How can a small protein grip a surface where greasy and charged side chains lie side by side? It has to cover the hydrophobic patches while offering partners to the polar groups it takes away from water. That is the problem posed by this VOC domain-containing protein from Actinomycetota, at a site built from strands and neighbouring loops.

The target sequence is: MKLWNVGGKVADLDLEEAFLRAMGADVVGRQPVFVDGEEGELLFTQVGDTRVLVFEEVNYERALDHPLKNGWTHIVFEVDDFDATFERLSAAGGRVIQGPSVVDATFSKRKIAFFESPGGCIYEVFTELPRD

The starting design, an 85-residue minibinder, is: GLITKEELIENYPDAVDVYENGASPDDMTPQEFAAKLEMLEDIAEENGMDPKEFKRRFYKKKYESGLGSLSADQIAEIINEVISE

All structures and binding outcomes here are computed rather than measured. Each variant is made from, and compared with, the best design so far, called the reference.

What happens when the binder trades two acids for amides, D17N in helix 2 and D27N in the following loop? Predicted affinity holds about steady, and the starting design remains the reference. N17 gives up the aspartate's hydrogen bonds to target T106 and rests against target F107. N27 turns a like-charge pairing with target E124 into a hydrogen bond, so a loss and a gain may be cancelling.

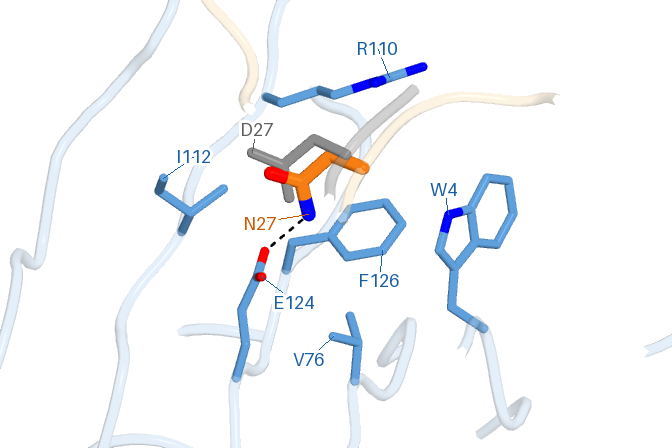
D27N near target R110, I112 and E124, with the old side chain gray, the new one orange and target residues blue. Here and below, any dashes link polar atoms that lie close in one sampled model; the text counts only contacts that most of the models share.

How does M28F in that loop fare alongside R56E in helix 4? The modelled interaction gets weaker. Residue 28 only grazes the target as either side chain. Binder R56, however, forms a salt bridge with target E39, and glutamate turns that attraction into a meeting of two acids, the likelier cause.

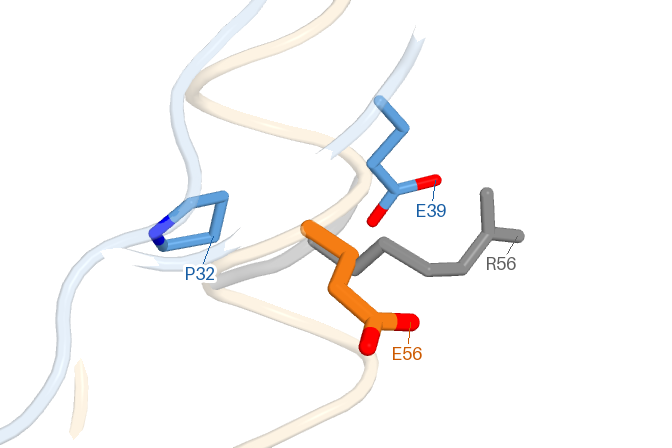
R56E beside target P32 and E39.

What if glycine enters both the loop and helix 4, through D27G and Y63G? Predicted affinity falls sharply. Binder position 27 loses its backbone hydrogen bond to target R110 and its contact with I112, and G63 cannot replace a tyrosine that lies against target F34 and hydrogen-bonds to the G37 backbone. The whole binder shifts, breaking the hydrogen bond from its D26 to target H74. Lost side chains and added flexibility may both contribute.

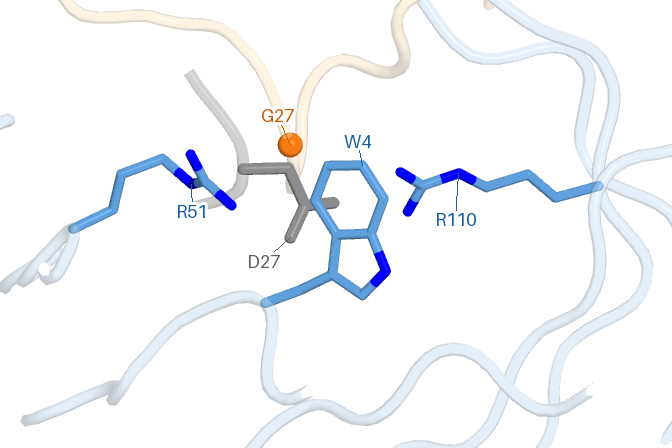
D27G near target W4, R51 and R110, with the old binder laid onto the new pose.

What do F33H in helix 3 and Y63N in helix 4 bring? They are expected to reduce affinity. Binder F33 spreads across target G29, R30, Q31, L42 and F44, whereas histidine reaches only G29 and F44. N63 still touches target F34 but loses the bond to G37. Smaller, more polar side chains seem to cover these patches less well.

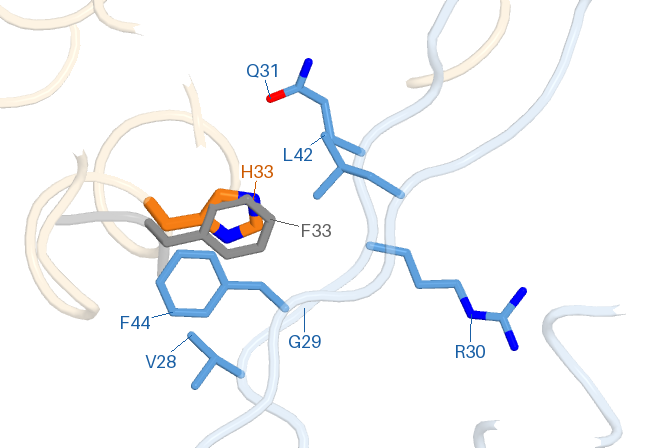
F33H among target G29, R30, Q31, L42 and F44.

And D17E in helix 2, paired with K36D in helix 3? The modelled interface deteriorates. E17 keeps the charge and still touches target T106, but the hydrogen bonds disappear, perhaps because the longer side chain misplaces its carboxylate. Binder D36 is much shorter than lysine and loses the hydrogen bond to target Q31. Either loss could matter.

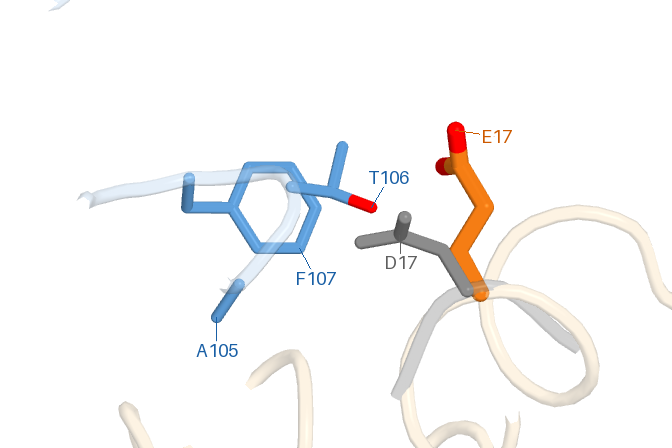
D17E beside target A105, T106 and F107.

Where do the loop change D26F and the helix 4 change Y59D lead? They are predicted to diminish binding greatly. The variant cannot be placed reliably on the target, so only the old contacts offer clues. Binder D26 hydrogen-bonds to target N5 and H74, which a phenyl ring cannot do, and binder Y59 covers target Q31 and P32, a task that probably suits a small acid poorly.

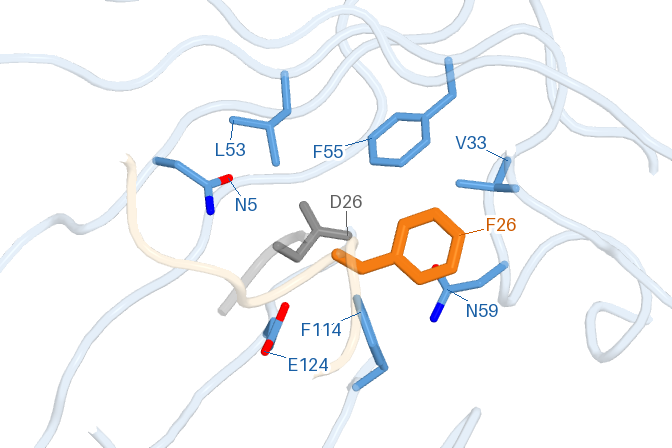
D26F with target N5, L53, F55 and F114.

What comes of changing two loop neighbours, P25I and D26Q? Predicted affinity falls. Both new side chains reach target F55, and the binder's D27 exchanges its backbone hydrogen bond to target R110 for a salt bridge. Q26 still bonds to target H74 but holds target N5 only through its backbone. The missing side-chain bond may outweigh the added contacts.

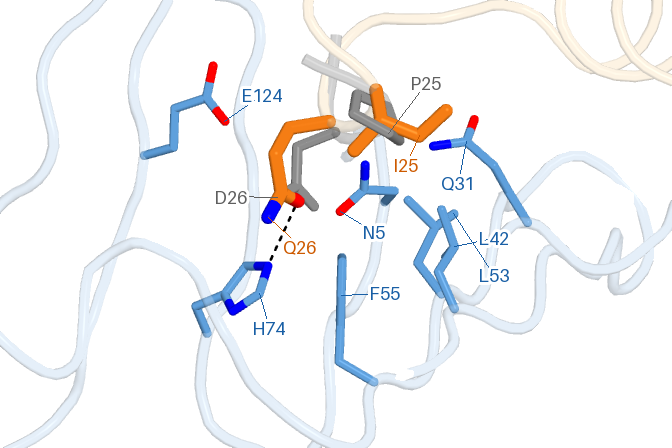
P25I and D26Q near target N5, L42, F55 and H74.

How about A34E in helix 3 with K52H in helix 4? The modelled interaction gets much weaker, and no dependable binding arrangement emerges. In the reference, A34 merely brushes target V28 and K52 does the same to target E41, so the contacts do not explain the drop. There may simply be no room for a charged glutamate where alanine sits.

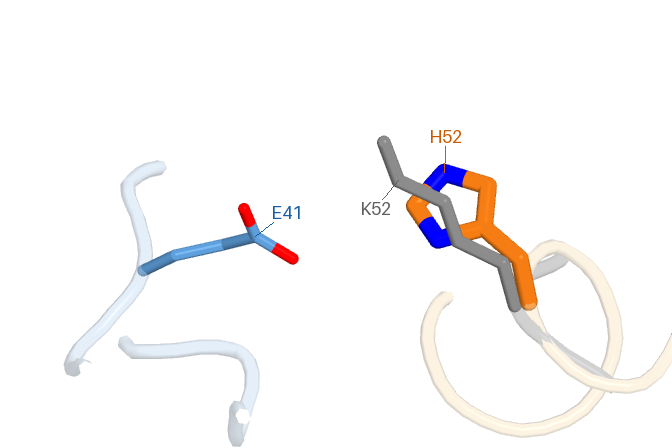
K52H near target E41, with the variant laid onto the earlier design's pose.

What is the effect of E32D in helix 3 and K55I in helix 4? The pair is predicted to boost binding, and this variant becomes the reference. Binder E32 has no lasting target contact, but D32 settles against target F107 and hydrogen-bonds to its backbone. I55 loses the lysine's bond to the target R30 backbone while staying against target P32. The new hold on F107 is a plausible reason, although neither change is tested alone.

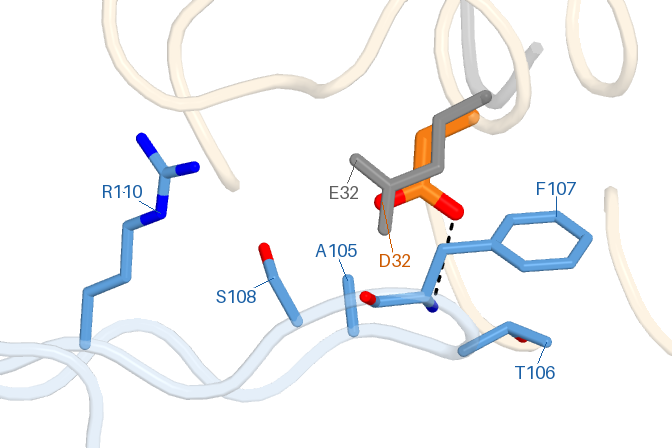
E32D beside target T106, F107 and S108.

What follows from D14P in helix 2 and I55T in helix 4? Predicted affinity rises, and both changes join D32 in the new reference. Where binder D14 touches only target T106, proline also reaches F107, offering a nonpolar ring to an aromatic one. T55 keeps the contact with target P32, so the visible gain is at position 14, though threonine may contribute too.

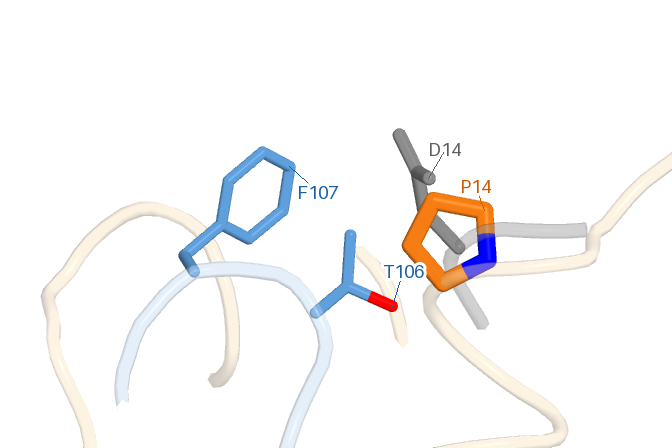
D14P next to target T106 and F107.

How does helix 3 respond to P30D and D32M? The modelled interface deteriorates. Binder P30 nestles among target V28, F44 and R51, but aspartate retains only V28. M32 lets go of target F107, as does the binder's neighbouring Q31. A more hydrophobic side chain is apparently no guarantee of contact with a nearby ring.

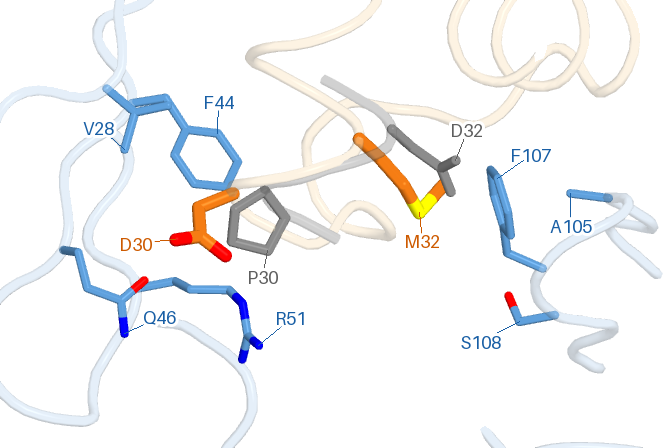
P30D and D32M with target V28, F44, R51 and F107.

What about D17K in helix 2 together with Y59T in helix 4? This combination is expected to reduce affinity substantially. K17 stays against target A105 and T106 but makes none of the aspartate's hydrogen bonds to T106, consistent with swapping an acceptor for a donor. T59 keeps target P32 and picks up F34, yet loses the tyrosine's contact with target Q31.

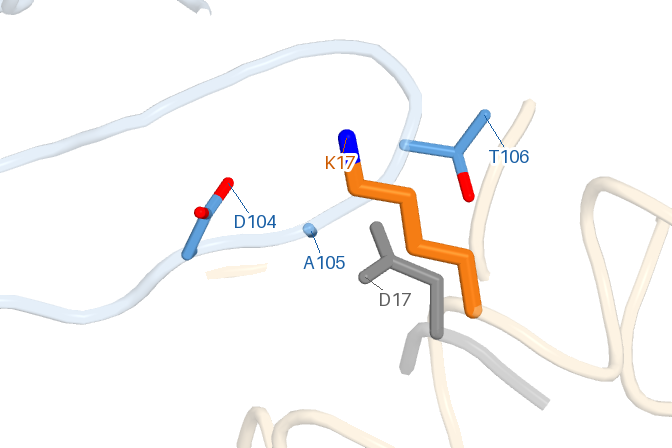
D17K beside target D104, A105 and T106.

What does lengthening one helix 3 side chain and shortening another do, with D32E and K36S? The modelled interaction weakens. Binder E32 slips away from target F107, and S36 lacks the lysine's hydrogen bond to target Q31, presumably because serine cannot reach that far. Binder Y59 forms its own hydrogen bond to that glutamine, but this evidently does not compensate.

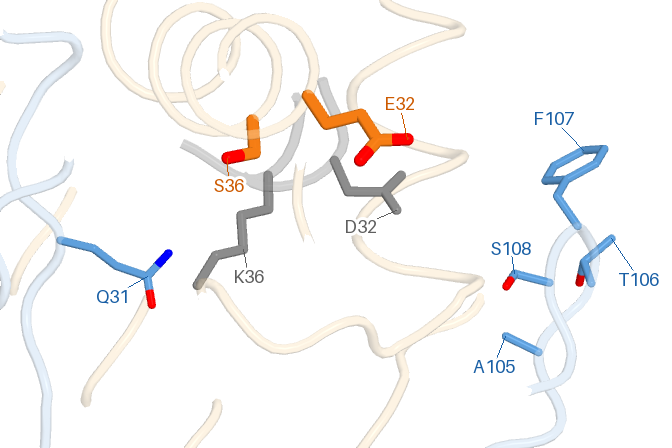
D32E and K36S near target Q31, T106 and F107.

What if helix 3 takes P30Y and F33L? Predicted affinity falls steeply. Y30 touches target V28 and Q46, abandoning the proline's contacts with F44 and R51. L33 reaches target V28 and F44 but leaves G29, R30, Q31 and L42 behind. The helix still has an aromatic side chain, which suggests that shape and placement count for more than composition.

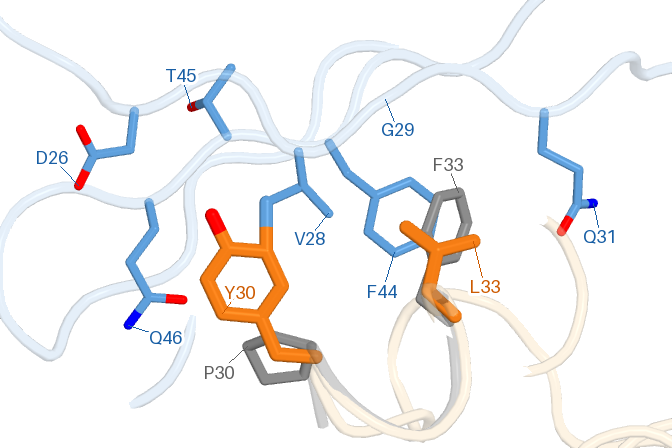
P30Y and F33L among target V28, G29, Q31, F44 and Q46.

How does the design fare when two helix 4 tyrosines become aliphatic, through Y59V and Y63L? The modelled interface deteriorates badly. V59 touches target P32 and F34 but, like threonine before it, misses target Q31. L63 stays on target F34 and has no hydroxyl to offer the G37 backbone. Binder K52 gains a salt bridge with target E41, yet the reach and polar tips of the tyrosines appear to be worth more.

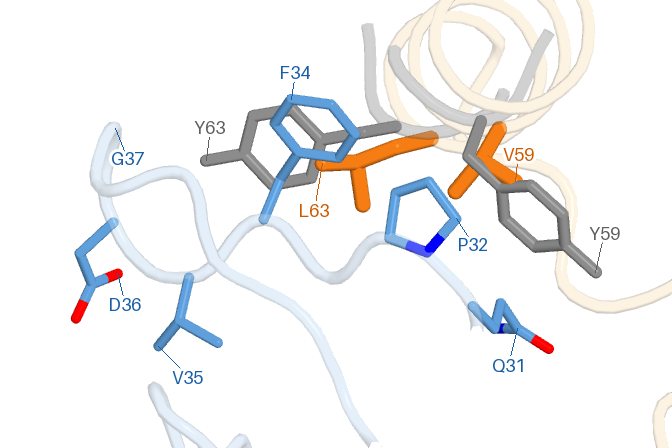
Y59V and Y63L along target Q31, P32, F34 and G37.

Where does D17R in helix 2 lead when joined by D27P in the loop? The pair is predicted to diminish binding. Arginine, like lysine, forfeits the hydrogen bonds to target T106, and it brings a positive charge close to target R131. P27 lies against target I112, E124 and F126, but the adjacent binder D26 loses its backbone bond to target N5 and its contact with F114. Proline's restricted backbone may be reshaping the loop.

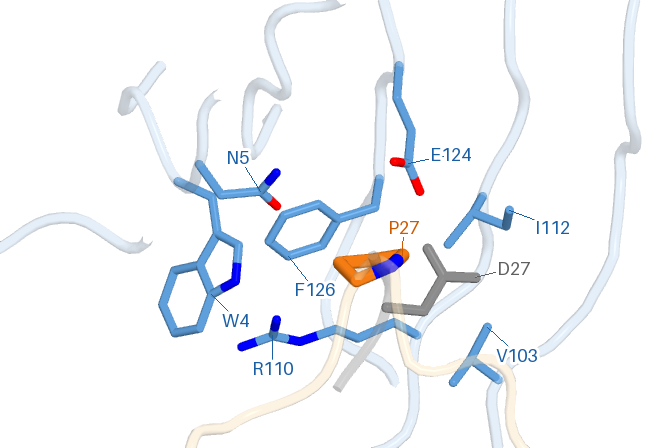
D27P near target N5, I112, E124 and F126.

What happens when D32E in helix 3 comes with K60Q in helix 4? Predicted affinity falls. Q60 rests on target F34 just as lysine does, and this time E32 stays against target F107 and hydrogen-bonds to the T106 and F107 backbones. Glutamate can therefore reach this loop, and the changed residues' own contacts do not explain the result. The cost may lie nearby, where binder P14 loses target T106 and F107, and binder D17 loses target A105.

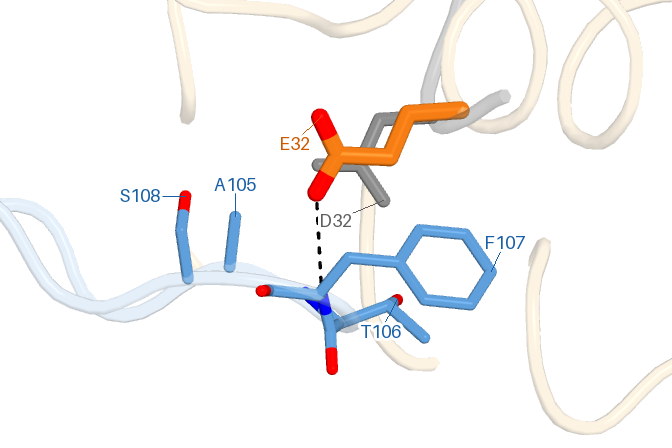
D32E beside target A105, T106, F107 and S108.

And D27E in the loop, combined with Y63I in helix 4? These changes are expected to reduce affinity. E27 gains a backbone hydrogen bond to target R110 but leaves V103 and I112, and its charge remains close to target E124. I63 keeps target F34 without bonding to G37, a bond that every replacement for this tyrosine loses. Binder D17 also drops its bond to the target T106 backbone, so several losses may add up.

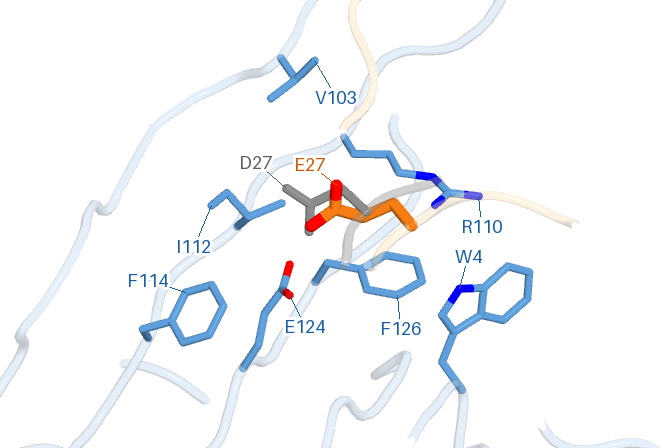
D27E among target V103, R110, I112 and E124.

The best design overall carries D14P, E32D and K55T. Its modelled interaction is far stronger than that of the starting design, and its interface is predicted with confidence. Binder P14, T29, Q31 and D32 all gather around target F107, although D32 no longer shows the hydrogen bond it makes when first introduced.

Its sequence is: GLITKEELIENYPPAVDVYENGASPDDMTPQDFAAKLEMLEDIAEENGMDPKEFTRRFYKKKYESGLGSLSADQIAEIINEVISE

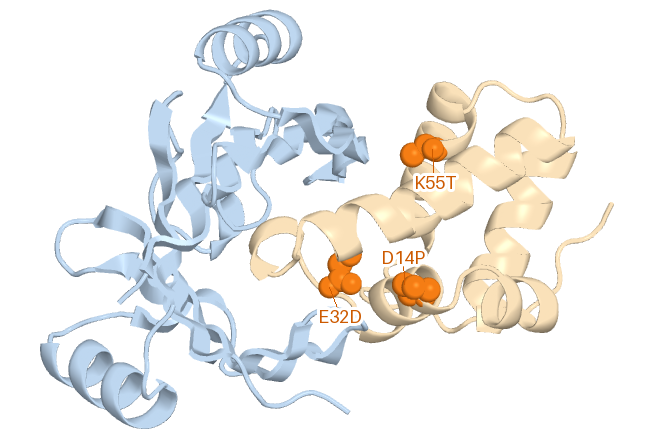
The whole final complex, with the target pale blue, the binder pale orange and the side chains of D14P, E32D and K55T as orange spheres.

So what does this target want from a binder? Over its strands, the predictions favor rings in particular places: proline at binder position 30 against target V28, F44 and R51, phenylalanine at 33 spanning target G29 to Q31 as well as L42 and F44, and tyrosines at 59 and 63 along the stretch from target Q31 to G37. At the target's F107 loop they favor proline at 14 and aspartate at 32, with the caveat that each arrives alongside a change at 55, where threonine now rests on target P32.

Among the polar contacts, the predictions favor aspartate at binder position 26 for target N5 and H74, lysine at 36 for target Q31, and arginine at 56 for target E39. Aspartate at 17 suits target T106, though asparagines at 17 and 27 together fare about as well in the starting design. Because the changes come in pairs, the warnings are inferences too: avoid shrinking the aromatic side chains, putting long or positive residues at 17, facing target E39 with an acid, or placing glycine or proline at 27. Here a new contact often fails to raise predicted affinity when well-placed existing ones are lost with it.